# Reshaping a nanobody interface on an RsmB/NOP-type methyltransferase

A tryptophan in one of the target's loops was the most distinctive residue of the site, which also took in a helix and strands rich in leucine and tyrosine. The target was a SAM-dependent MTase RsmB/NOP-type domain-containing protein from an unclassified Psychrobacter, possibly a single domain of it, and the binder was a 126-residue nanobody.

Target sequence: MRTEEDIEQTALLQADILHNLWPQLKAGGYLLYVTCSILKQENVEQMQDFITHHNDAAVIEFTEACNWGIAQTIGRQCLPIDSESGDGFYYALLQKTAE

Starting nanobody: QVQLVESGGGPVEAGGSLRLSCAASGRTLSNYNVAWFRQAPGKEREFLSVLLAFGLSLSIADSVKGRFTMSRDPAKITVYLQMNGLKPEDTAVYYCAAERASGPGIHLGEDFFDDWGQGTQVTVSS

Folding the sequences together gives this model.
Amino acid sequence: MRTEEDIEQTALLQADILHNLWPQLKAGGYLLYVTCSILKQENVEQMQDFITHHNDAAVIEFTEACNWGIAQTIGRQCLPIDSESGDGFYYALLQKTAE
Amino acid sequence: QVQLVESGGGPVEAGGSLRLSCAASGRTLSNYNVAWFRQAPGKEREFLSVLLAFGLSLSIADSVKGRFTMSRDPAKITVYLQMNGLKPEDTAVYYCAAERASGPGIHLGEDFFDDWGQGTQVTVSS
Repeated sequence: MRTEEDIEQTALLQADILHNLWPQLKAGGYLLYVTCSILKQENVEQMQDFITHHNDAAVIEFTEACNWGIAQTIGRQCLPIDSESGDGFYYALLQKTAE
Repeated sequence: QVQLVESGGGPVEAGGSLRLSCAASGRTLSNYNVAWFRQAPGKEREFLSVLLAFGLSLSIADSVKGRFTMSRDPAKITVYLQMNGLKPEDTAVYYCAAERASGPGIHLGEDFFDDWGQGTQVTVSS
């Protein structure tokens, strides 16, 4: 069972990872954010916070050809695709703008 | 770490199709996210698409959306890139790359795939 403290700690770790990775990304480069979570704090809210603090981060919408899962404000939340996966997954695609 | 070998490249006419293969040596790709990249002479490497270890594929680059799709064989030893509607600007060396999928958090970044194949040339003539 996950506590609110555990969720907050995971979200802080994710934020730290993102902040450390983002400067390494080339202008025009892509970052795919993936979790095995259904929690908004680890998923869409994490992405909302990141965009708020990084004006060089653009959300790339998935096309109709990639219309799987449930669209969120940012990214998509997928349910298990087959009986063996068992987990929900969250995906968001960001691109570092040229300038 | 996993050893990867691409195949299926070659010359093709514009509008044609090719299927590239990325074969793992000595183990399955069941715990790996596998991506396709390409690099044309004098250009930056382009992140095309990724097949996540859980079986979900994502199209990344706009330049290939709707034309390129990924799949995996049932034994999860080989990952494929089906390329349709090929254009001369698709001419490049195509690479597959893998990273171990594990744990919560960020799994994929364009620059952080650890294991790469040697590449296969695709040449599209008009």

Every structure here was computed, so each effect on binding should be read as a prediction rather than a measurement. Residues were numbered sequentially along each chain, without an antibody numbering scheme.

The starting interface was largely hydrophobic. In the binder's CDR2, L52 lay against target Y91, F54 against target F89, L56 against target W68 and Y91, and L58 against target L32. Framework residue I60 met target Y30, while L108 and F112 in CDR3 met target L32 and Q24, respectively. Each mutant was built on and compared with the template, meaning the best design up to that point.

## 1. F54->N

In the starting nanobody, F54 of CDR2 rested against target F89. Exchanging it for asparagine was predicted to be beneficial, and the mutant became the template.

N54 kept the contact with target F89 and added a hydrogen bond to target Y91. A small amide can lie against one aromatic ring while reaching the hydroxyl of another, which may have contributed to the gain.

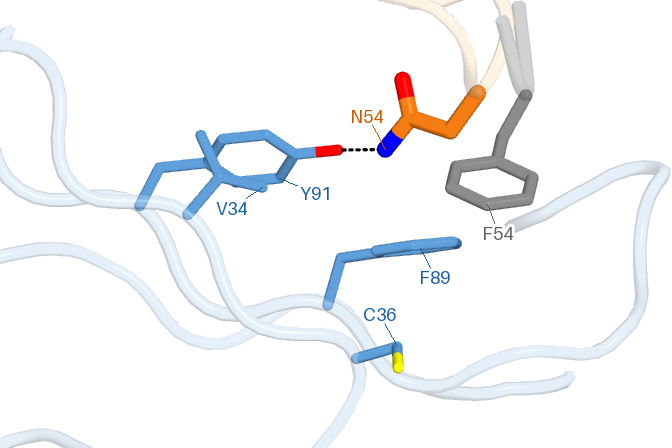
F54->N is shown with the old binder side chain in gray, the new one in orange, and target V34, C36, F89 and Y91 in blue. These views use one predicted model apiece and draw its polar contacts as dashes; a bond that most other predictions lack is treated as absent in the text.

## 2. N54->L + P104->M + F112->D

Binder N54 touched target F89 and bonded to target Y91. In CDR3, P104 met target Q14 and Y33, and F112 met target Q24 and L25. Together the substitutions were predicted to be neutral, so the template stayed.

L54 retained target F89 without the hydrogen bond. M104 added target I17 and a backbone hydrogen bond with target V34, whereas D112 found no stable partner. Other contacts disappeared, including a salt bridge from binder E110 to target K26. Gains and losses may have cancelled.

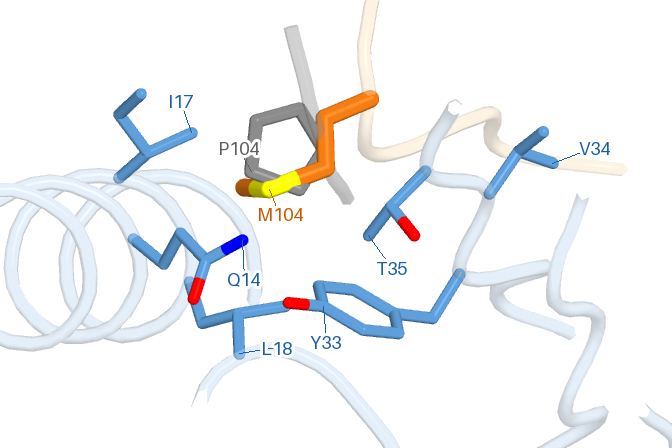
P104->M is shown with target Q14, I17, L18, Y33, V34 and T35.

## 3. L56->V + G109->D

L56 of CDR2 leaned on target Y91, and G109 of CDR3 only grazed target L25 and Y30. The pair was predicted to be beneficial, and both substitutions were carried forward.

V56 still reached target Y91, and D109 settled against target K26. Binder P104 gained a backbone hydrogen bond with target V34, although binder I106 lost that residue and the binder's E110 salt bridge opened. An acidic group near a lysine was a plausible advantage, but neither substitution was tested alone.

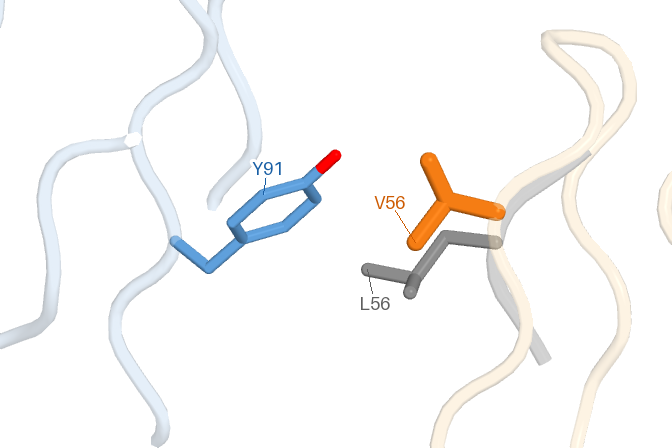
L56->V is shown beside target Y91.

## 4. P104->R + F112->Y

Binder P104 now sat against target I17 and Y33, with its backbone bonded to target V34, while binder F112 touched target Q24. This mutant was predicted to be deleterious and was set aside.

R104 merely brushed target L32 and V34, and Y112 formed a hydrogen bond to the backbone of target Q24. A long, charged arginine probably suited the proline's largely nonpolar niche poorly, though the tyrosine could have shared the blame.

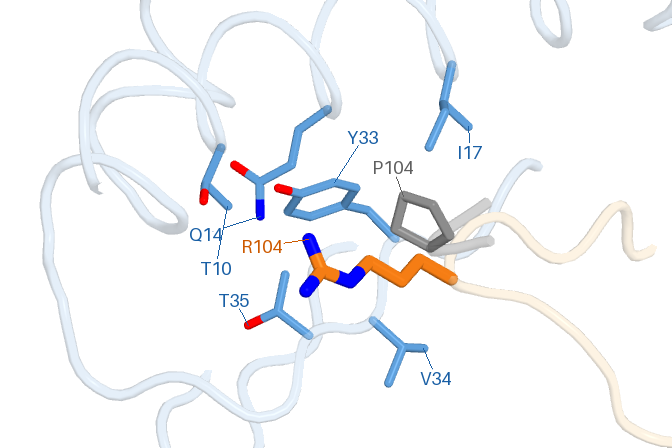
P104->R is shown among target T10, Q14, I17, Y33, V34 and T35.

## 5. D109->T

The binder's D109 lay against target K26. With threonine in its place, the predicted effect was deleterious, and aspartate was retained.

T109 turned to target Y30, contacting it and hydrogen bonding to its backbone, and the nanobody shifted. Binder F47 also reached target Y30, while binder P104 traded target I17, Y33 and the V34 bond for target T35 and C36. The new local bonds apparently did not repay that displacement.

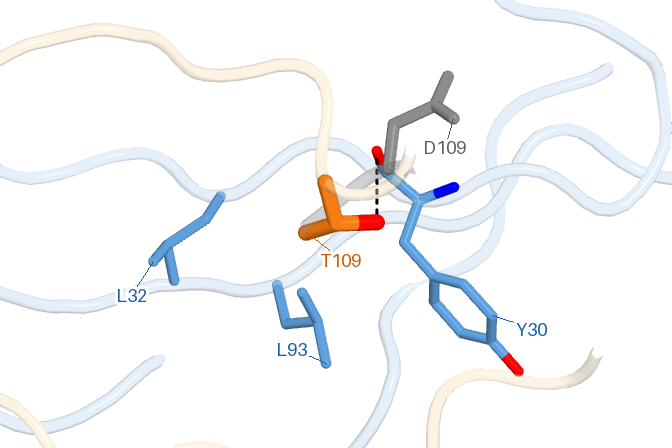
D109->T is shown near target Y30, L32 and L93, with the old binder superimposed on the new pose.

## 6. L52->F + P104->H + L108->V

Binder L52 touched target L32 and Y91, and P104 occupied its niche by target I17 and Y33. Binder L108 contacted target Y30 and L32, pairing backbones with the former. The combination was predicted to be deleterious and was not kept.

F52 held the same partners, but the pose moved. H104 met only target T35, and V108 lost the backbone bond. A salt bridge appeared between binder K76 and target E84 as further CDR3 contacts fell away. A loosened CDR3 was the likely cost, although no single substitution could be held responsible.

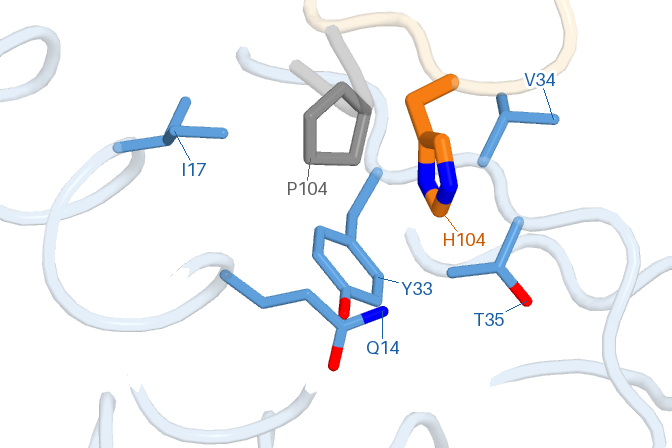
P104->H is shown with target Q14, I17, Y33, V34 and T35.

## 7. I106->W

I106 of CDR3 lay on target L32 and shared a backbone hydrogen bond with it. Tryptophan here was predicted to be deleterious, leaving the template unchanged.

W106 preserved both interactions and reached target V34, and binder E110 regained its salt bridge with target K26. However, binder P104 lost target I17 and its bond with target V34. The bulky indole may have won its contact by crowding the neighboring part of the loop.

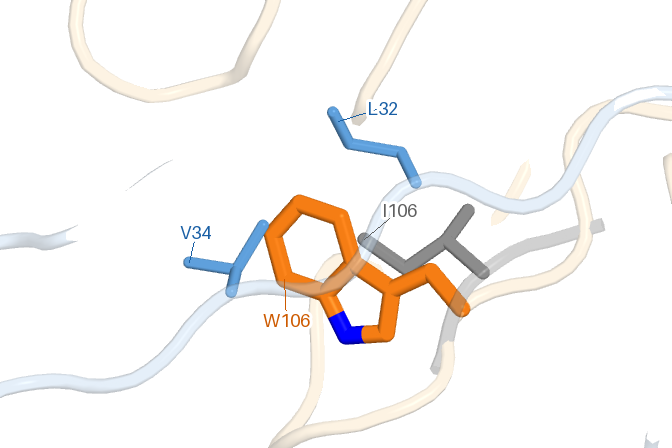
I106->W is shown beside target L32 and V34.

## 8. P104->N

This mutant changed only binder P104, the partner of target I17, Y33 and V34. The substitution was predicted to be deleterious, so proline remained.

N104 made just glancing contact with target L32 and V34. Binder H107 gained target L31 and the binder's E110 salt bridge returned, evidently without making up the difference. The result suggested that proline's nonpolar ring, or its restraint of the backbone, helped seat the loop.

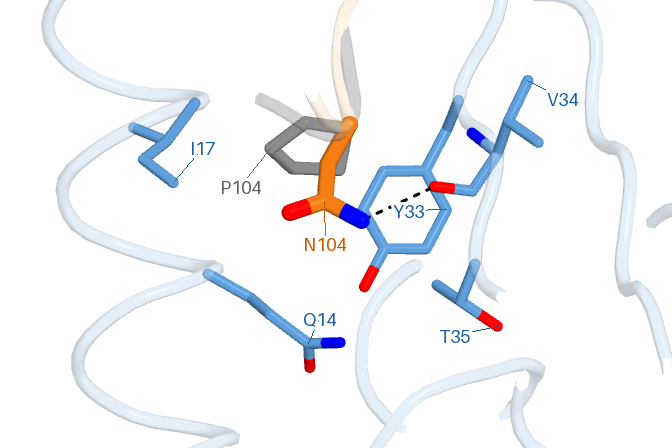
P104->N is shown among target Q14, I17, Y33, V34 and T35.

## 9. H107->L

H107 of CDR3 touched target L21 and L25 and donated a hydrogen bond to the backbone of target L21. Leucine was predicted to be beneficial, and it entered the template.

L107 gave up the bond, kept both leucine contacts and added target L31, while binder L108 lost target L32. In a patch lined with leucines, an aliphatic side chain was probably worth more than a polar ring with a hydrogen bond.

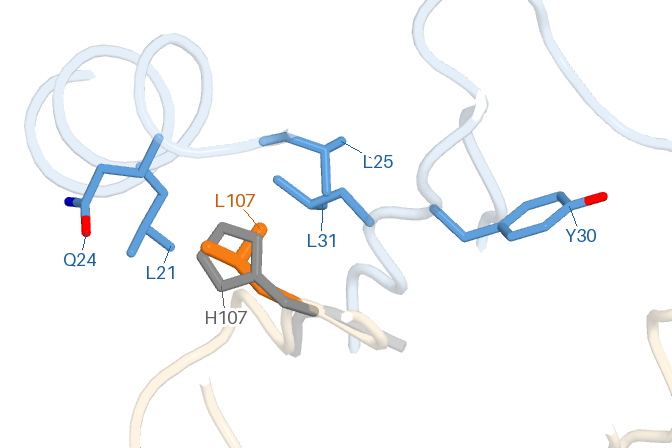
H107->L is shown with target L21, Q24, L25, Y30 and L31.

## 10. L108->I

Binder L108 rested on target Y30, and their backbones were hydrogen bonded. The switch to its isomer was predicted to be strongly deleterious, and leucine stayed.

I108 kept both interactions and even added target L32, so the contacts did not explain the large penalty. Branching next to the backbone might have strained the loop, but that remained a conjecture.

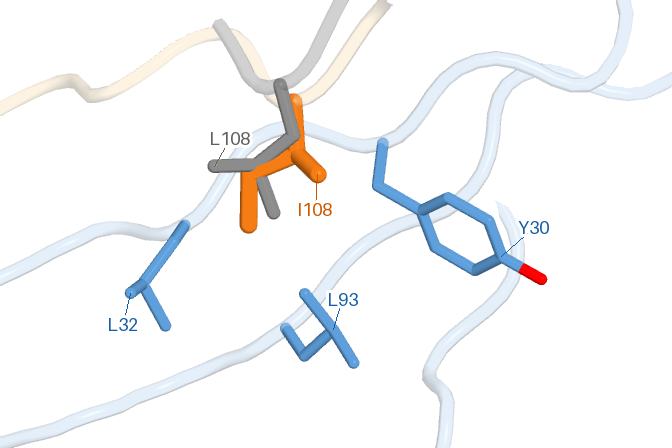
L108->I is shown near target Y30, L32 and L93.

## 11. N54->K + G105->S + D109->P

In the template, N54 bonded to target Y91, G105 skimmed target L18, L21, L31 and L32, and D109 touched target K26. A strongly deleterious effect was predicted, and the mutant was dropped.

K54 met target F89 but made no hydrogen bond, S105 paired backbones with target V34, and P109 lay on target L25, G29 and Y30. The pose shifted, bringing binder I106 onto target I17, L18 and L31 and taking binder P104 off target I17 and Y33. CDR3 seemed to have slipped out of register, through any or all of the substitutions.

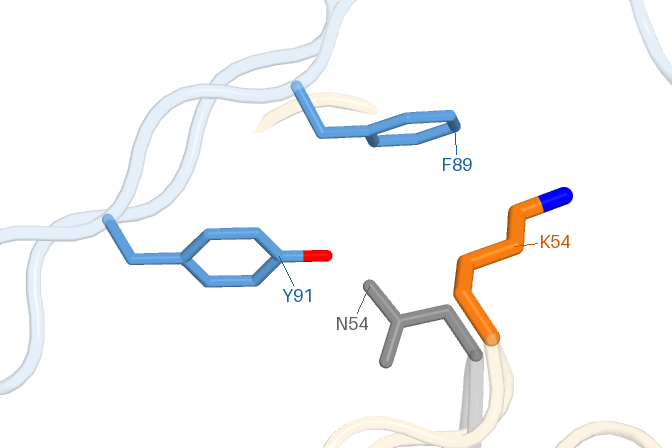
N54->K is shown beside target F89 and Y91.

## 12. S57->A + E99->K + G105->V

Neither S57 of CDR2 nor E99 of CDR3 had a lasting target contact, and binder G105 only skimmed target L18, L21, L31 and L32. This set was predicted to be beneficial, and all three substitutions joined the template.

V105 nestled among target I17, L18, L21 and L31, while A57 grazed target E64 and K99 stayed free. Binder L52 gained target V34, and binder F112 lost target Q24. Filling the hydrophobic hollow left by glycine was the likeliest explanation, though valine's contribution was not isolated.

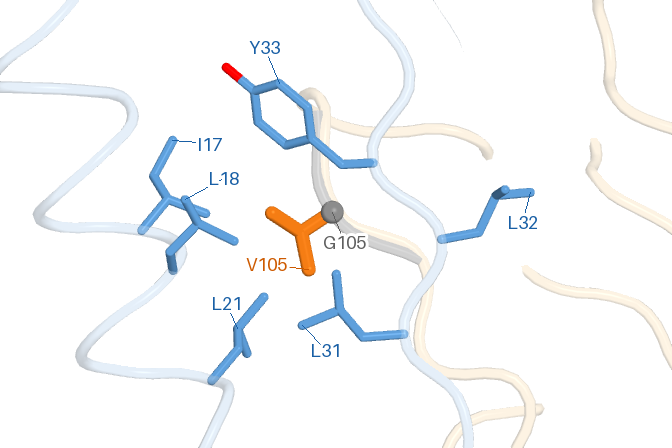
G105->V is shown among target I17, L18, L21, L31, L32 and Y33.

## 13. N54->V + S59->H + I106->M

Binder N54 engaged target F89 and Y91, the backbone of S59 bonded to target E64, and I106 paired with target L32. The predicted result was neutral, and the template was kept.

V54 retained only target F89, H59 had no persistent partner, and M106 reproduced the isoleucine's interactions. Binder L52 and V56 both left target Y91. The contacts did not show why these losses cost so little, but the hydrogen bond at position 54 again appeared dispensable in combination.

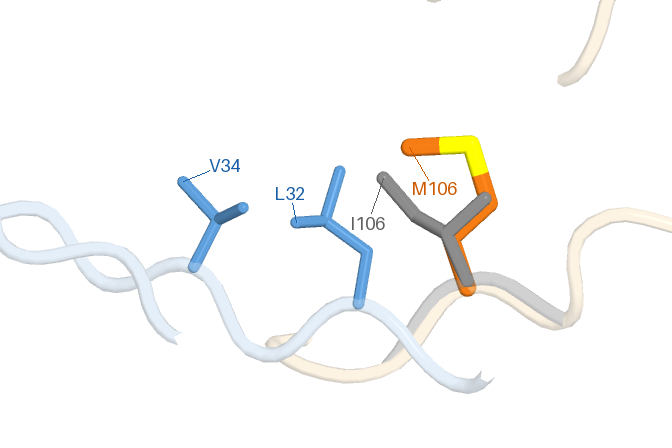
I106->M is shown with target L32 and V34.

## 14. P104->L + V105->Y + I106->S

Along CDR3, P104 touched target I17 and Y33, V105 filled the hollow at target I17, L18, L21 and L31, and I106 covered target L32. Replacing all three was predicted to be strongly deleterious, and none of the changes was adopted.

L104 and S106 kept their backbone bonds with target V34 and L32 but lost their side-chain packing. Y105 met target I17, L21 and Y33 while missing target L18 and L31. Backbone pairing was apparently not enough without well-fitted side chains.

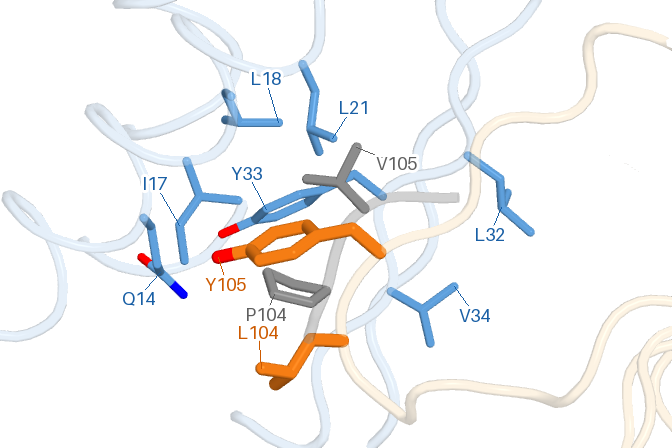
V105->Y and P104->L are shown with target Q14, I17, L18, L21, L32, Y33 and V34.

## 15. N54->D

Binder N54 lay against target F89 and hydrogen bonded to target Y91. Its acidic counterpart was predicted to be neutral, so asparagine stayed.

D54 preserved both interactions and also packed against target Y91, while binder L52 lost target V34. Aspartate resembles asparagine in shape and can accept a bond from a tyrosine hydroxyl, which probably explained the tolerance.

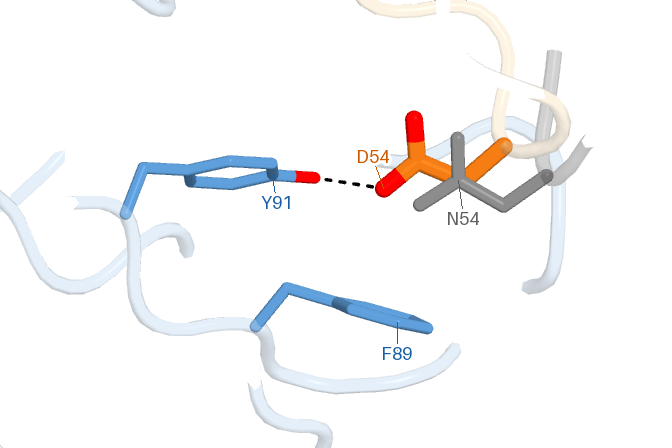
N54->D is shown beside target F89 and Y91.

## 16. L58->M + V105->Y

L58 of CDR2 touched target L32 and W68, and binder V105 sat among target I17, L18, L21 and L31. The double mutant was predicted to be deleterious and was discarded.

M58 kept target L32 but exchanged target W68 for F62 and Y91. Y105 spread across target Q14, I17, L18, L21 and Y33 and bonded to the backbone of target Q14, yet it missed target L31 again. Tyrosine may have been too large for the hollow, although it was never tested alone.

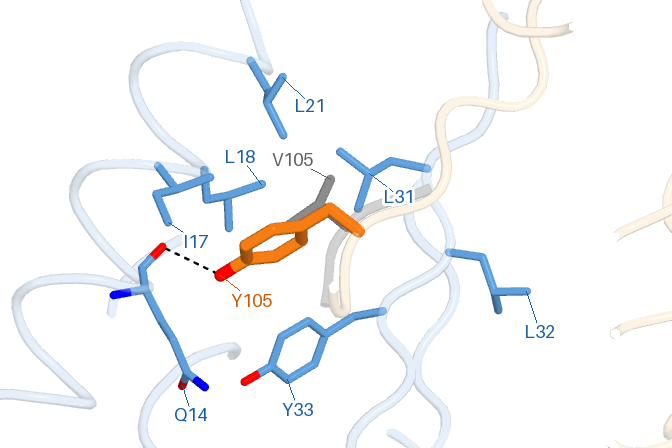
V105->Y is shown among target Q14, I17, L18, L21, L31, L32 and Y33.

## The best design and what the predictions favored

Mutant 12 was the best design overall, with predicted binding far better than that of the starting nanobody. It carried F54->N + L56->V + S57->A + E99->K + G105->V + H107->L + G109->D, and its interface was modeled with confidence.

Final nanobody: QVQLVESGGGPVEAGGSLRLSCAASGRTLSNYNVAWFRQAPGKEREFLSVLLANGVALSIADSVKGRFTMSRDPAKITVYLQMNGLKPEDTAVYYCAAKRASGPVILLDEDFFDDWGQGTQVTVSS

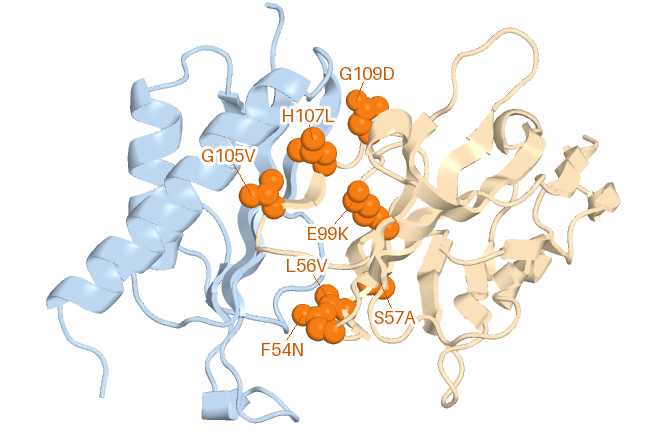
The whole final complex is shown with the target in pale blue, the binder in pale orange, and the side chains that differ from the start as orange spheres.

The predictions favored a CDR3 running along the target's strand, with the backbones of binder P104, I106 and L108 bonded to target V34, L32 and Y30, respectively. Proline at 104, isoleucine or perhaps methionine at 106, and specifically leucine at 108 suited this arrangement. Between them, the aliphatic side chains of binder V105 and L107 fitted the leucine-rich surface between the target's helix and strand. Farther along, aspartate was preferred to threonine at binder position 109, and binder D111 formed a salt bridge with target K26.

In CDR2, the favored design used L52, V56 and L58 to cover target L32, V34, W68 and Y91, with framework I60 on target Y30 and L93. Asparagine or aspartate served at binder position 54, beside target F89 and Y91, although their hydrogen bond did not appear essential. Binder S59 and K65 added hydrogen bonds to target E64 and T63.

The predictions disfavored asparagine at binder position 104, tryptophan at 106 and isoleucine at 108. Combinations containing arginine or histidine at 104, or tyrosine at 105, also fared poorly, as did every mutant that shifted the pose. Extra contacts alone were a poor guide, and the models tended to favor modestly sized side chains that left CDR3 seated along the strand.